Fitting a nanobody to the kinase-associated lipoprotein B of Bacillales

The chemical problem at this site was one of mixed character. On the target, kinase-associated lipoprotein B from Bacillales, hydrophobic strand residues lay among acidic and basic side chains, so a binder had to cover nonpolar surface while accommodating both kinds of charge. The structures and outcomes described here were all computed, and every change in binding is a prediction rather than a measurement.

Target sequence: MNHAGFTAGSLVRASYKTGEYIGEVVEQSSPAKAAVKILAVVKHPKQGNLHHPDNPDVAFFHQRRALSYQEIALMPIETIRPYQGSVPDYHQSLQQALEADMEEMRRTIRFAEKCLAELEQLKKEY

Starting nanobody: EVQLVESGGGVVQPGGSLRLSCVASRIIFSRNMLAWYRQTPGNQRDWLATILGDGITSYADSVKGRFTVSRDNAKNTVYLQMNSLRPEDTALYYCRDYDDDYWGQGTLVTVSS

This is the structural model for those sequences.
């Protein structure tokens, strides 16, 4: 059954395995998933092992690429929202999403280093 | 357990054709969405084409018009017909099952004179 937010050709924002994209609905594949053709990247996928997030000591630390331009992926329906903006250029959107993730990782590293320095000082006082 | 087995790779001259097969040993229904990727040494896998259970397709611009993906759901098989092959098509070719996120082991295509 067609839904206004999920009819073929609708522009949507949706998620696939921690990545977030702007895409065009191709069809609803099941009650739980819709096939979406990728037009732009909003958020780059997280790296590592999705079953052990934030754990650097996993057996397989995977490099995870964004979905390609025009690639069709199955998106969980609960992640799909209507999109009413302009669609950015795919390549530009990919570069921006990658840089945003890299900046966030650098900030997290700096924060962790500062926290460790304070704990080391506290260790001296206890 | 789902396994995907690619076959049909080989050595061909430029301008030649090959048909690759991807047979799933265990697949859940015709709703499975399958795709072809390829990988050259030192590079990541590149998406080439996708086919949905009902036969809807999408192609990367680099292969559109030369490659055709098709499926035979009774045999749990997806095909990649590759025409007008070029030396830059030399790669290890993989199929992928998006529903369960499984990959095959690949089949090698070499395009050289």
């Amino acid at each position: 059954m067609n839904h206004a937010g999920f009819t073929a050709g609708s522009l949507v924002r949706a998620s696939y395995k921690t990545g977030e994209y702007i895409g065009e609905v191709v069809e609803q594949s099941s009650p739980a998933k819709a096939a979406v053709k990728i037009l732009a990247v909003v958020k780059h996928p997280k790296q590592g092992n999705l079953h052990h997030p934030d754990n650097p000591d996993v057996a397989f630390f995977h490099q995870r690429r964004a979905l390609s331009y025009q690639e069709i992926a199955l998106m969980p329906i609960e992640t799909i929202r209507p999109y009413q903006g302009s669609v950015p250029d795919y390549h530009q959107s990919l570069q921006q999403a990658l840089e945003a993730d890299m900046e966030e990782m650098r900030r997290t590293i700096r924060f962790a280093e500062k926290c460790l320095a304070e704990l080391e000082q506290l260790k001296k006082e206890y | 357990e789902v396994q995907l087995v690619e076959s049909g790779g080989g050595v061909v001259q430029p301008g030649g054709s090959l048909r690759l097969s991807c047979v799933a040993s265990r697949i859940i229904f015709s709703r499975n969405m399958l795709a072809w990727y390829r990988q050259t040494p030192g590079n990541q896998r590149d998406w080439l084409a996708t086919i949905l259970g009902d036969g809807i397709t999408s192609y990367a611009d680099s292969v559109k018009g030369r490659f055709t993906v098709s499926r035979d759901n009774a045999k749990n098989t997806v095909y990649l017909q590759m025409n007008s092959l070029r030396p830059e098509d030399t790669a290890l070719y993989y199929c992928r099952d998006y529903d369960d996120d499984y990959w095959g082991q690949g089949t090698l295509v070499t395009v050289s004179s």

Residues are numbered sequentially along each chain, without an antibody numbering scheme. At the outset, the nanobody's framework met the target's Gln63, Arg65 and Glu71, its CDR2 lay against Val26, Glu27, Gln70 and Ile72, and its CDR3 reached Tyr16, Lys17 and Leu74. Each design was made from, and compared with, the best so far, called the template.

The first design combined S58T in CDR2 with Y98I in CDR3 and scored far below the template. The binder's Ser58 had hydrogen-bonded to the backbone of the target's Gln70 and rested on Ile72, while Tyr98 had lain against Tyr16 and hydrogen-bonded to Glu71. The variant could not be placed reliably on the target, leaving the responsible mutation unidentified.

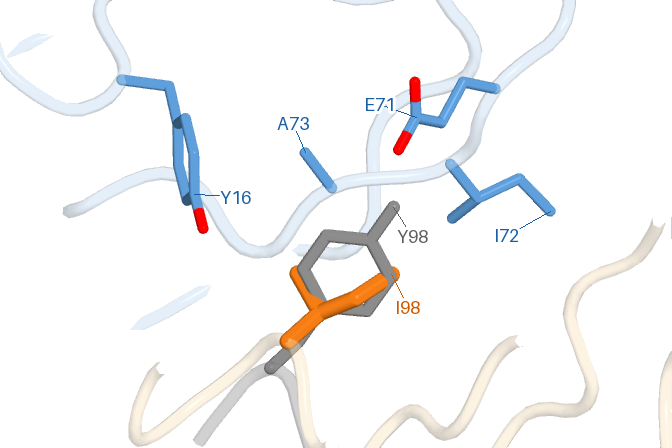
Y98I overlaid on the template's pose near Tyr16, Glu71, Ile72 and Ala73, with the old side chain in gray, the new one in orange and target residues in blue. Dashes in these pictures mark polar contacts in a single prediction; the discussion ignores those that don't recur across predictions.

L52V with Y59D, both in CDR2, was expected to hurt binding. Valine kept the leucine's contacts with the target's Glu27 and Ile72, and position 59 only grazed Gln70 before and after. The shorter side chain or the added charge may have been costly, but the contacts did not show which.

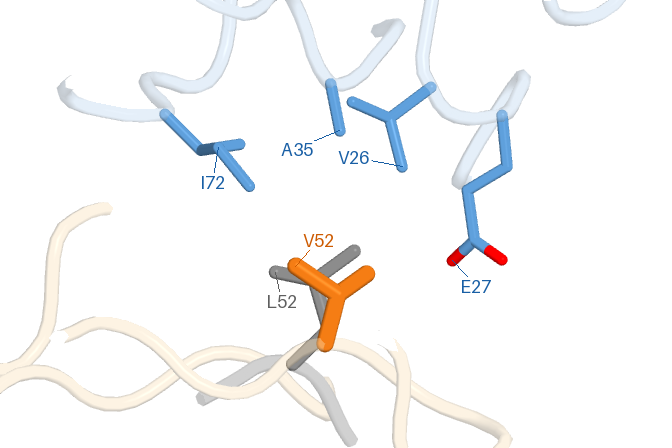
L52V beside the target's Val26, Glu27, Ala35 and Ile72.

With D54S in CDR2, the modelled interface improved. The binder's Asp54 had held a negative charge close to the target's Glu27, whereas serine hydrogen-bonded to that carboxylate. Exchanging repulsion for a neutral donor probably explained the gain, and this design became the template.

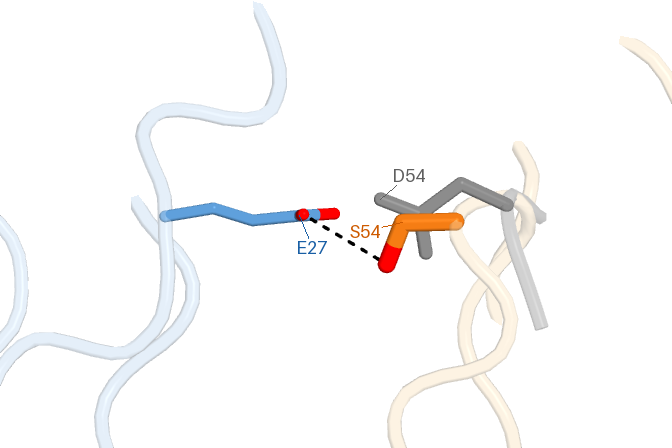
D54S beside the target's Glu27.

S58W together with D99V in CDR3 was predicted to be very harmful, and no dependable pose emerged. Tryptophan was perhaps too bulky for serine's place against the target's Gln70 and Ile72. Valine, however, also removed the charge of Asp99, which in this template formed a salt bridge with the target's Lys33 and touched Leu74.

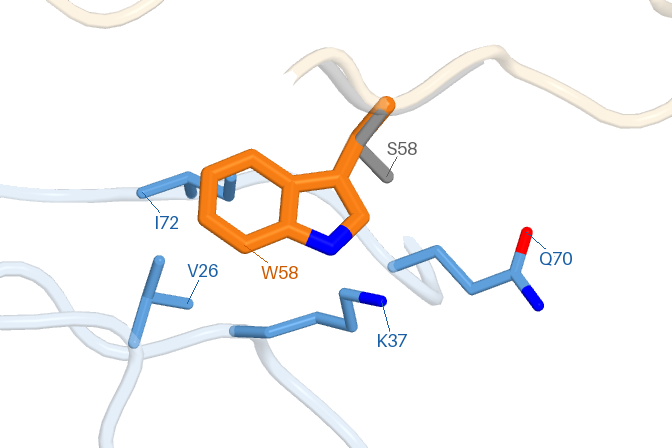
S58W overlaid on the template's pose near the target's Val26, Lys37, Gln70 and Ile72.

A design carrying N32H in CDR1 and Y98L scored above the template. Neither residue at position 32 touched the target consistently. Tyr98 had contacted the target's Glu71 and Ala73; leucine gave up the Glu71 hydrogen bond and merely brushed Ile72 and Leu74, while the binder's Met33 lost contact with Ala73. These contacts did not explain the gain, although they showed that the tyrosine was dispensable. Both mutations were carried forward.

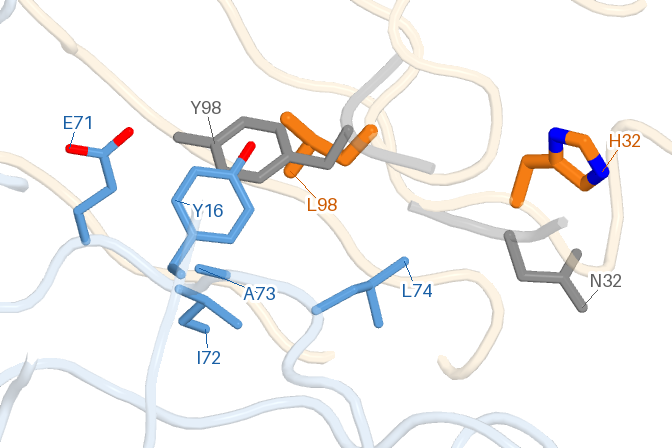
Y98L and N32H, with the target's Tyr16, Glu71, Ile72, Ala73 and Leu74.

I28D in CDR1 was predicted to be harmless, though no improvement, and the template was retained. Neither isoleucine nor aspartate had a lasting contact with the target, which presumably allowed so marked a chemical change to pass unnoticed.

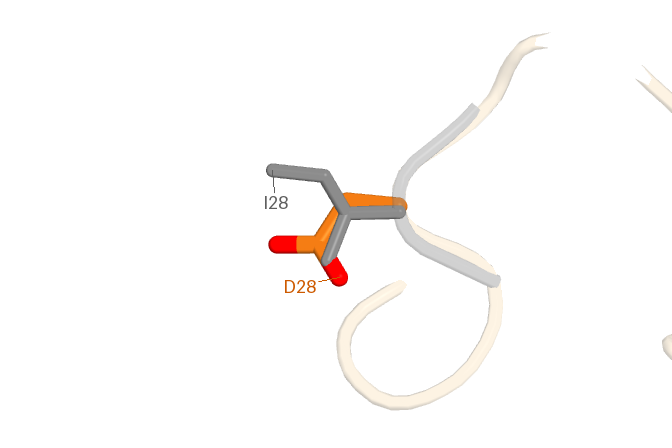
I28D, with no target residue near enough to be drawn.

Y59F scored about level with the template and was not adopted. Both aromatic rings only skimmed the target's Gln70, suggesting that the tyrosine hydroxyl contributed little.

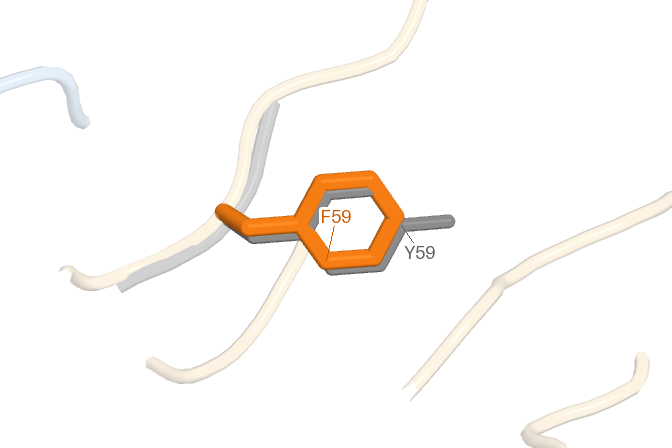
Y59F, with no target residue within drawing range.

L34M in CDR1 likewise left the modelled interface essentially unchanged and was set aside. One hydrophobic side chain replaced another, and neither engaged the target steadily.

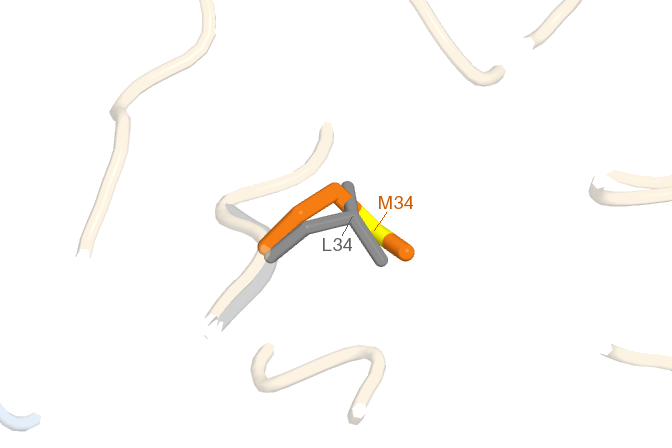
L34M, shown without target residues because none lies close enough.

When R96Q and D101Y were introduced into CDR3, the modelled interface deteriorated sharply. The binder's Arg96 had hydrogen-bonded to the target's Tyr16, despite lying near the like-charged Lys17, and glutamine kept no stable contact. Tyr101 settled against Tyr16 and Lys17 but lacked aspartate's salt bridge to the lysine. The new packing apparently could not replace two polar interactions.

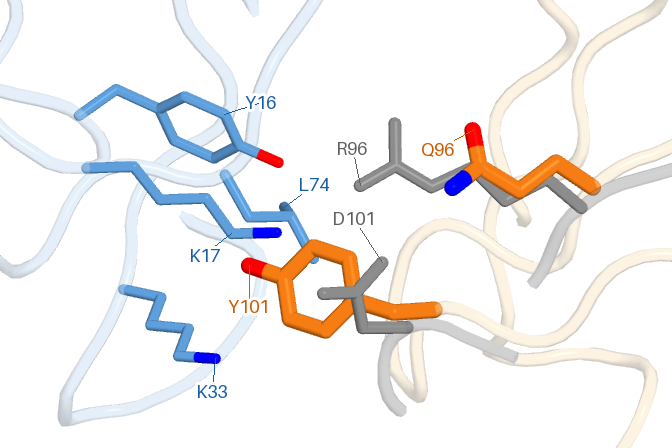
D101Y and R96Q, with the target's Tyr16, Lys17, Lys33 and Leu74.

L52H with S54Y was expected to hurt greatly, and the model found no trustworthy binding arrangement. The binder's Leu52 had covered the target's Glu27 and Ile72, and Ser54 had hydrogen-bonded to Glu27. Two rings may have crowded this patch, but their effects could not be separated.

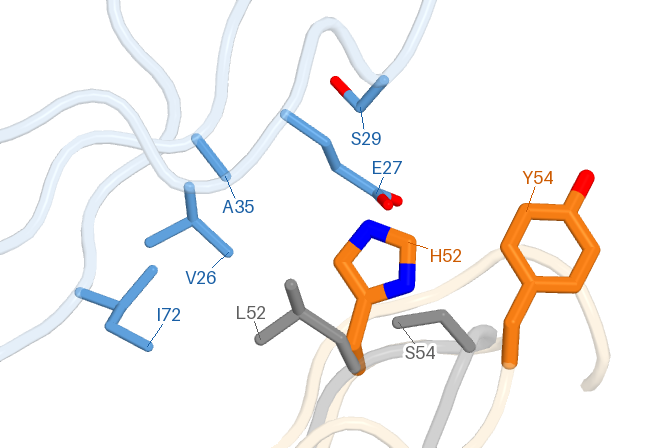
L52H and S54Y, with the target's Val26, Glu27, Ser29, Ala35 and Ile72.

The pair S58R and D99Y scored far below the template. Arginine still touched the target's Ile72, but lost the bond to the Gln70 backbone and brought positive charge near Lys37, a plausible source of the penalty. Tyr99 contacted Leu74 as aspartate had. Elsewhere, the binder's Tyr37 gained packing against Glu71, and Thr50 engaged Ile72 while Met33 left it.

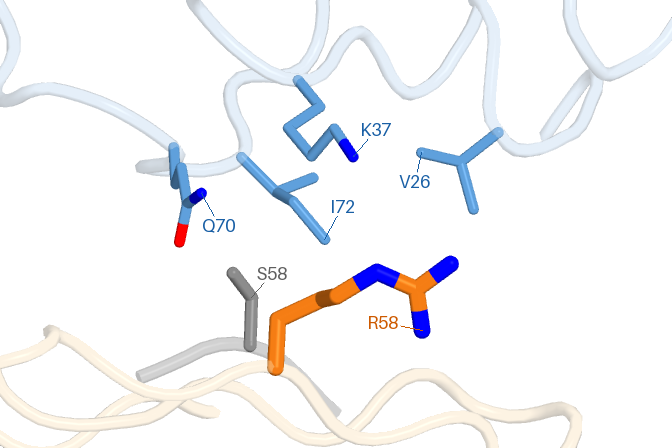
S58R among the target's Val26, Lys37, Gln70 and Ile72.

T50E in CDR2, combined with S58T, was predicted to be strongly harmful and gave no credible pose. The binder's Thr50 had lightly touched the target's Ile72, a poor neighbour for a carboxylate. Threonine at 58 retained a hydroxyl, but its extra methyl group may have hindered the approach to Gln70. Both designs containing S58T fared badly, although neither isolated it.

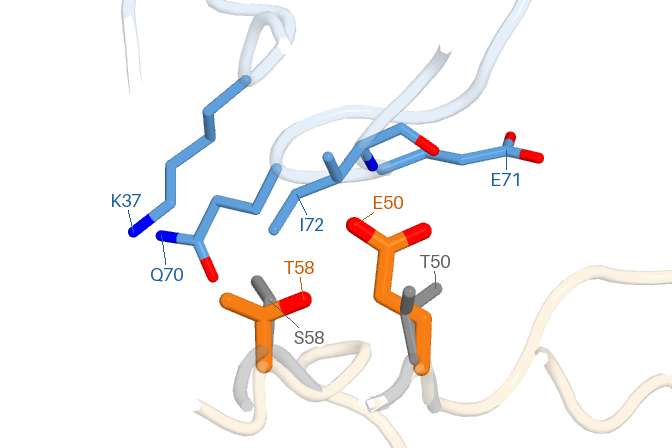
S58T and T50E overlaid on the template's pose near the target's Lys37, Gln70, Glu71 and Ile72.

M33N in CDR1 with G53A in CDR2 was expected to help. The binder's Met33 had lain against the target's Ala35, Ile72 and Leu74, whereas asparagine only grazed Ser29 and Leu74. Position 53 had no persistent contact in either form. The binder's Leu98 now packed against Leu74, so the smaller residue at 33 may have let it settle, although an effect of alanine on loop shape was also possible. This design became the template.

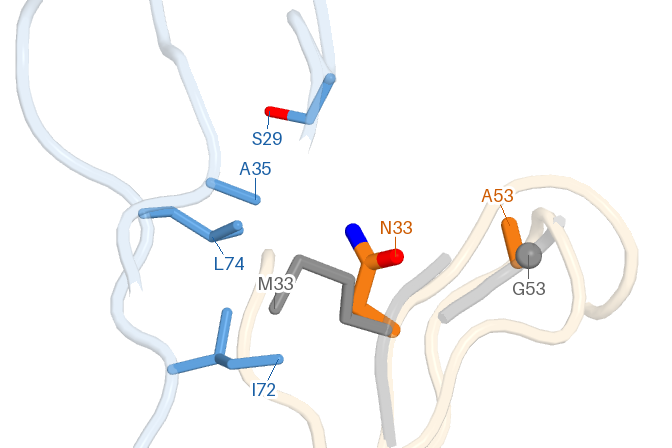
M33N and G53A, with the target's Ser29, Ala35, Ile72 and Leu74.

L52K alone scored far below the template, and its position on the target was uncertain. Lysine might have been thought to complement the target's Glu27, but leucine had also covered Ile72. Together with the valine and histidine designs, this suggested a need for a nonpolar side chain of about leucine's size.

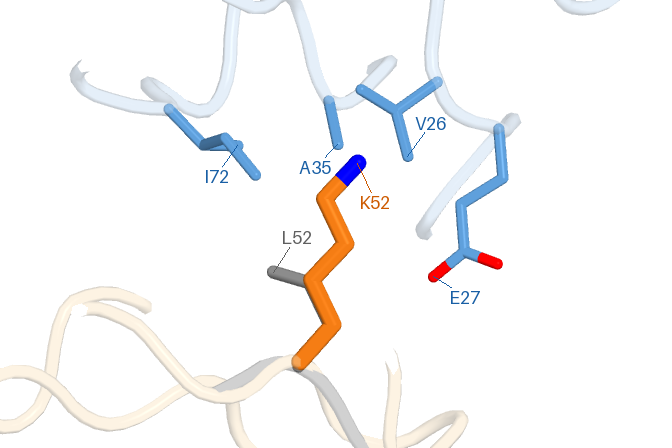
L52K overlaid on the template's pose near the target's Val26, Glu27, Ala35 and Ile72.

With S54T and R96E, the modelled interface deteriorated. Threonine preserved the hydrogen bond to the target's Glu27 and added packing against it. Glutamate removed the like-charge pairing with Lys17, but also lost the bond to Tyr16 and found no steady partner. That loss, shared with the glutamine design, was the likelier cause, though neither mutation was tested alone.

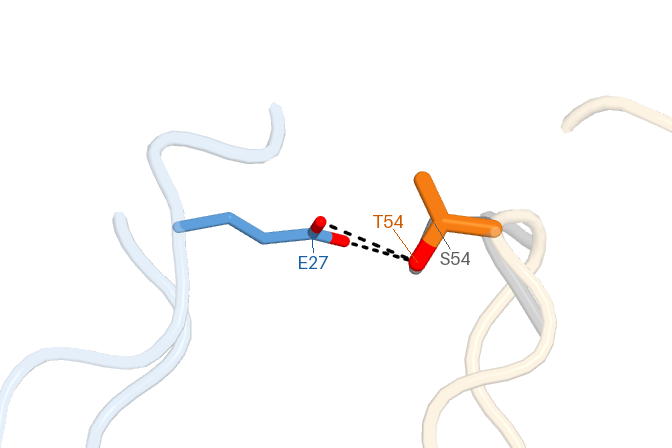
S54T beside the target's Glu27.

S58D was predicted to be harmful. Aspartate stayed against the target's Ile72 but lost the hydrogen bond to the Gln70 backbone, probably because a carboxylate cannot donate one. The binder's Leu52 also lost contact with Ile72, and its framework Lys64 lost a hydrogen bond to Gln70. This single mutation was the most direct evidence in favor of serine.

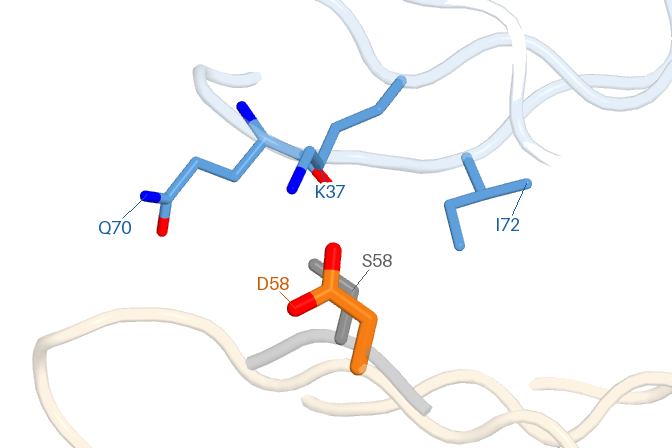
S58D beside the target's Lys37, Gln70 and Ile72.

Y59H with L98P was expected to hurt considerably. Histidine, like tyrosine, scarcely reached the target's Gln70. Proline gave up leucine's packing on Leu74 and made a backbone hydrogen bond to Tyr16, while the binder's Arg96 lost its bond to that residue and Asp99 gained a salt bridge with the target's Lys33. These shifts suggested that proline had unfavorably reshaped CDR3.

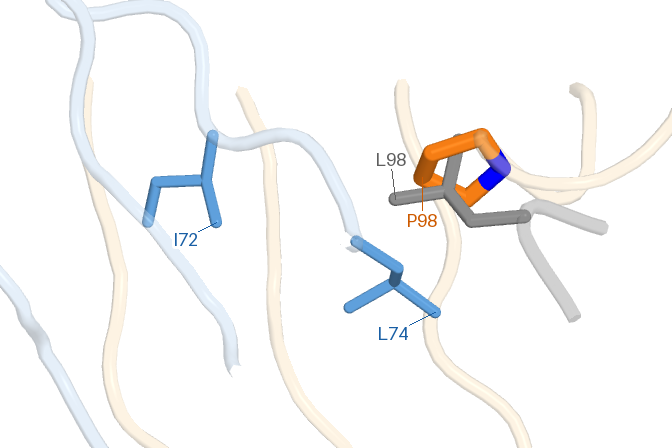
L98P beside the target's Ile72 and Leu74.

The best design overall therefore carried N32H, M33N, G53A, D54S and Y98L. It scored far above the starting nanobody, and its interface was predicted with confidence.

Final sequence: EVQLVESGGGVVQPGGSLRLSCVASRIIFSRHNLAWYRQTPGNQRDWLATILASGITSYADSVKGRFTVSRDNAKNTVYLQMNSLRPEDTALYYCRDLDDDYWGQGTLVTVSS

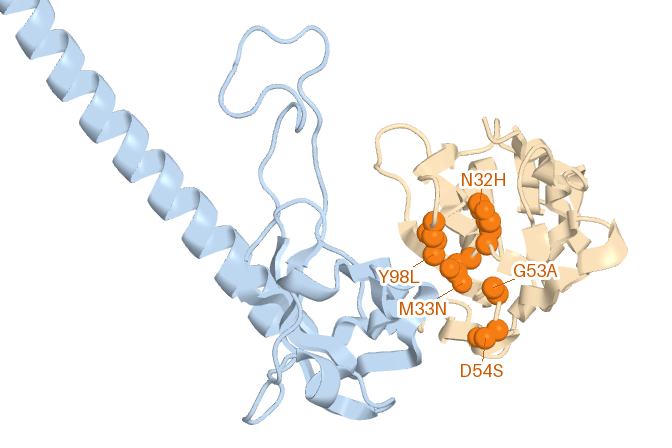
The whole final complex, with the target in pale blue, the binder in pale orange and the side chains that differ from the start as orange spheres.

For this target, the predictions favored small hydrogen-bond donors around a hydrophobic centre in CDR2. The binder's Ser54 served the target's Glu27 and Ser58 the backbone of Gln70, while Leu52 covered Ile72 and Ile56 rested on Val26. In CDR3, the preferred arrangement placed Leu98 against the target's Leu74, Arg96 against Tyr16 and the acidic Asp101 against Lys17, although these positions were only varied in pairs with other mutations.

The framework supplied the remaining contacts, and no substitutions were tested there. The binder's Tyr37 hydrogen-bonded to the target's Glu71, Gln44 to Gln63 and Lys64 to Gln70. Asp46 and the Arg45 backbone held the target's Arg65, and Trp47 covered Ser68, Gln70 and Glu71.

The predictions argued against an acid at binder position 54, charge or added bulk at 58, and lysine at 52. Less directly, they disfavored proline at 98 and the loss of Arg96 or Asp101. The substitutions I28D, L34M and Y59F, at positions with little or no contact, were tolerated but offered no predicted gain.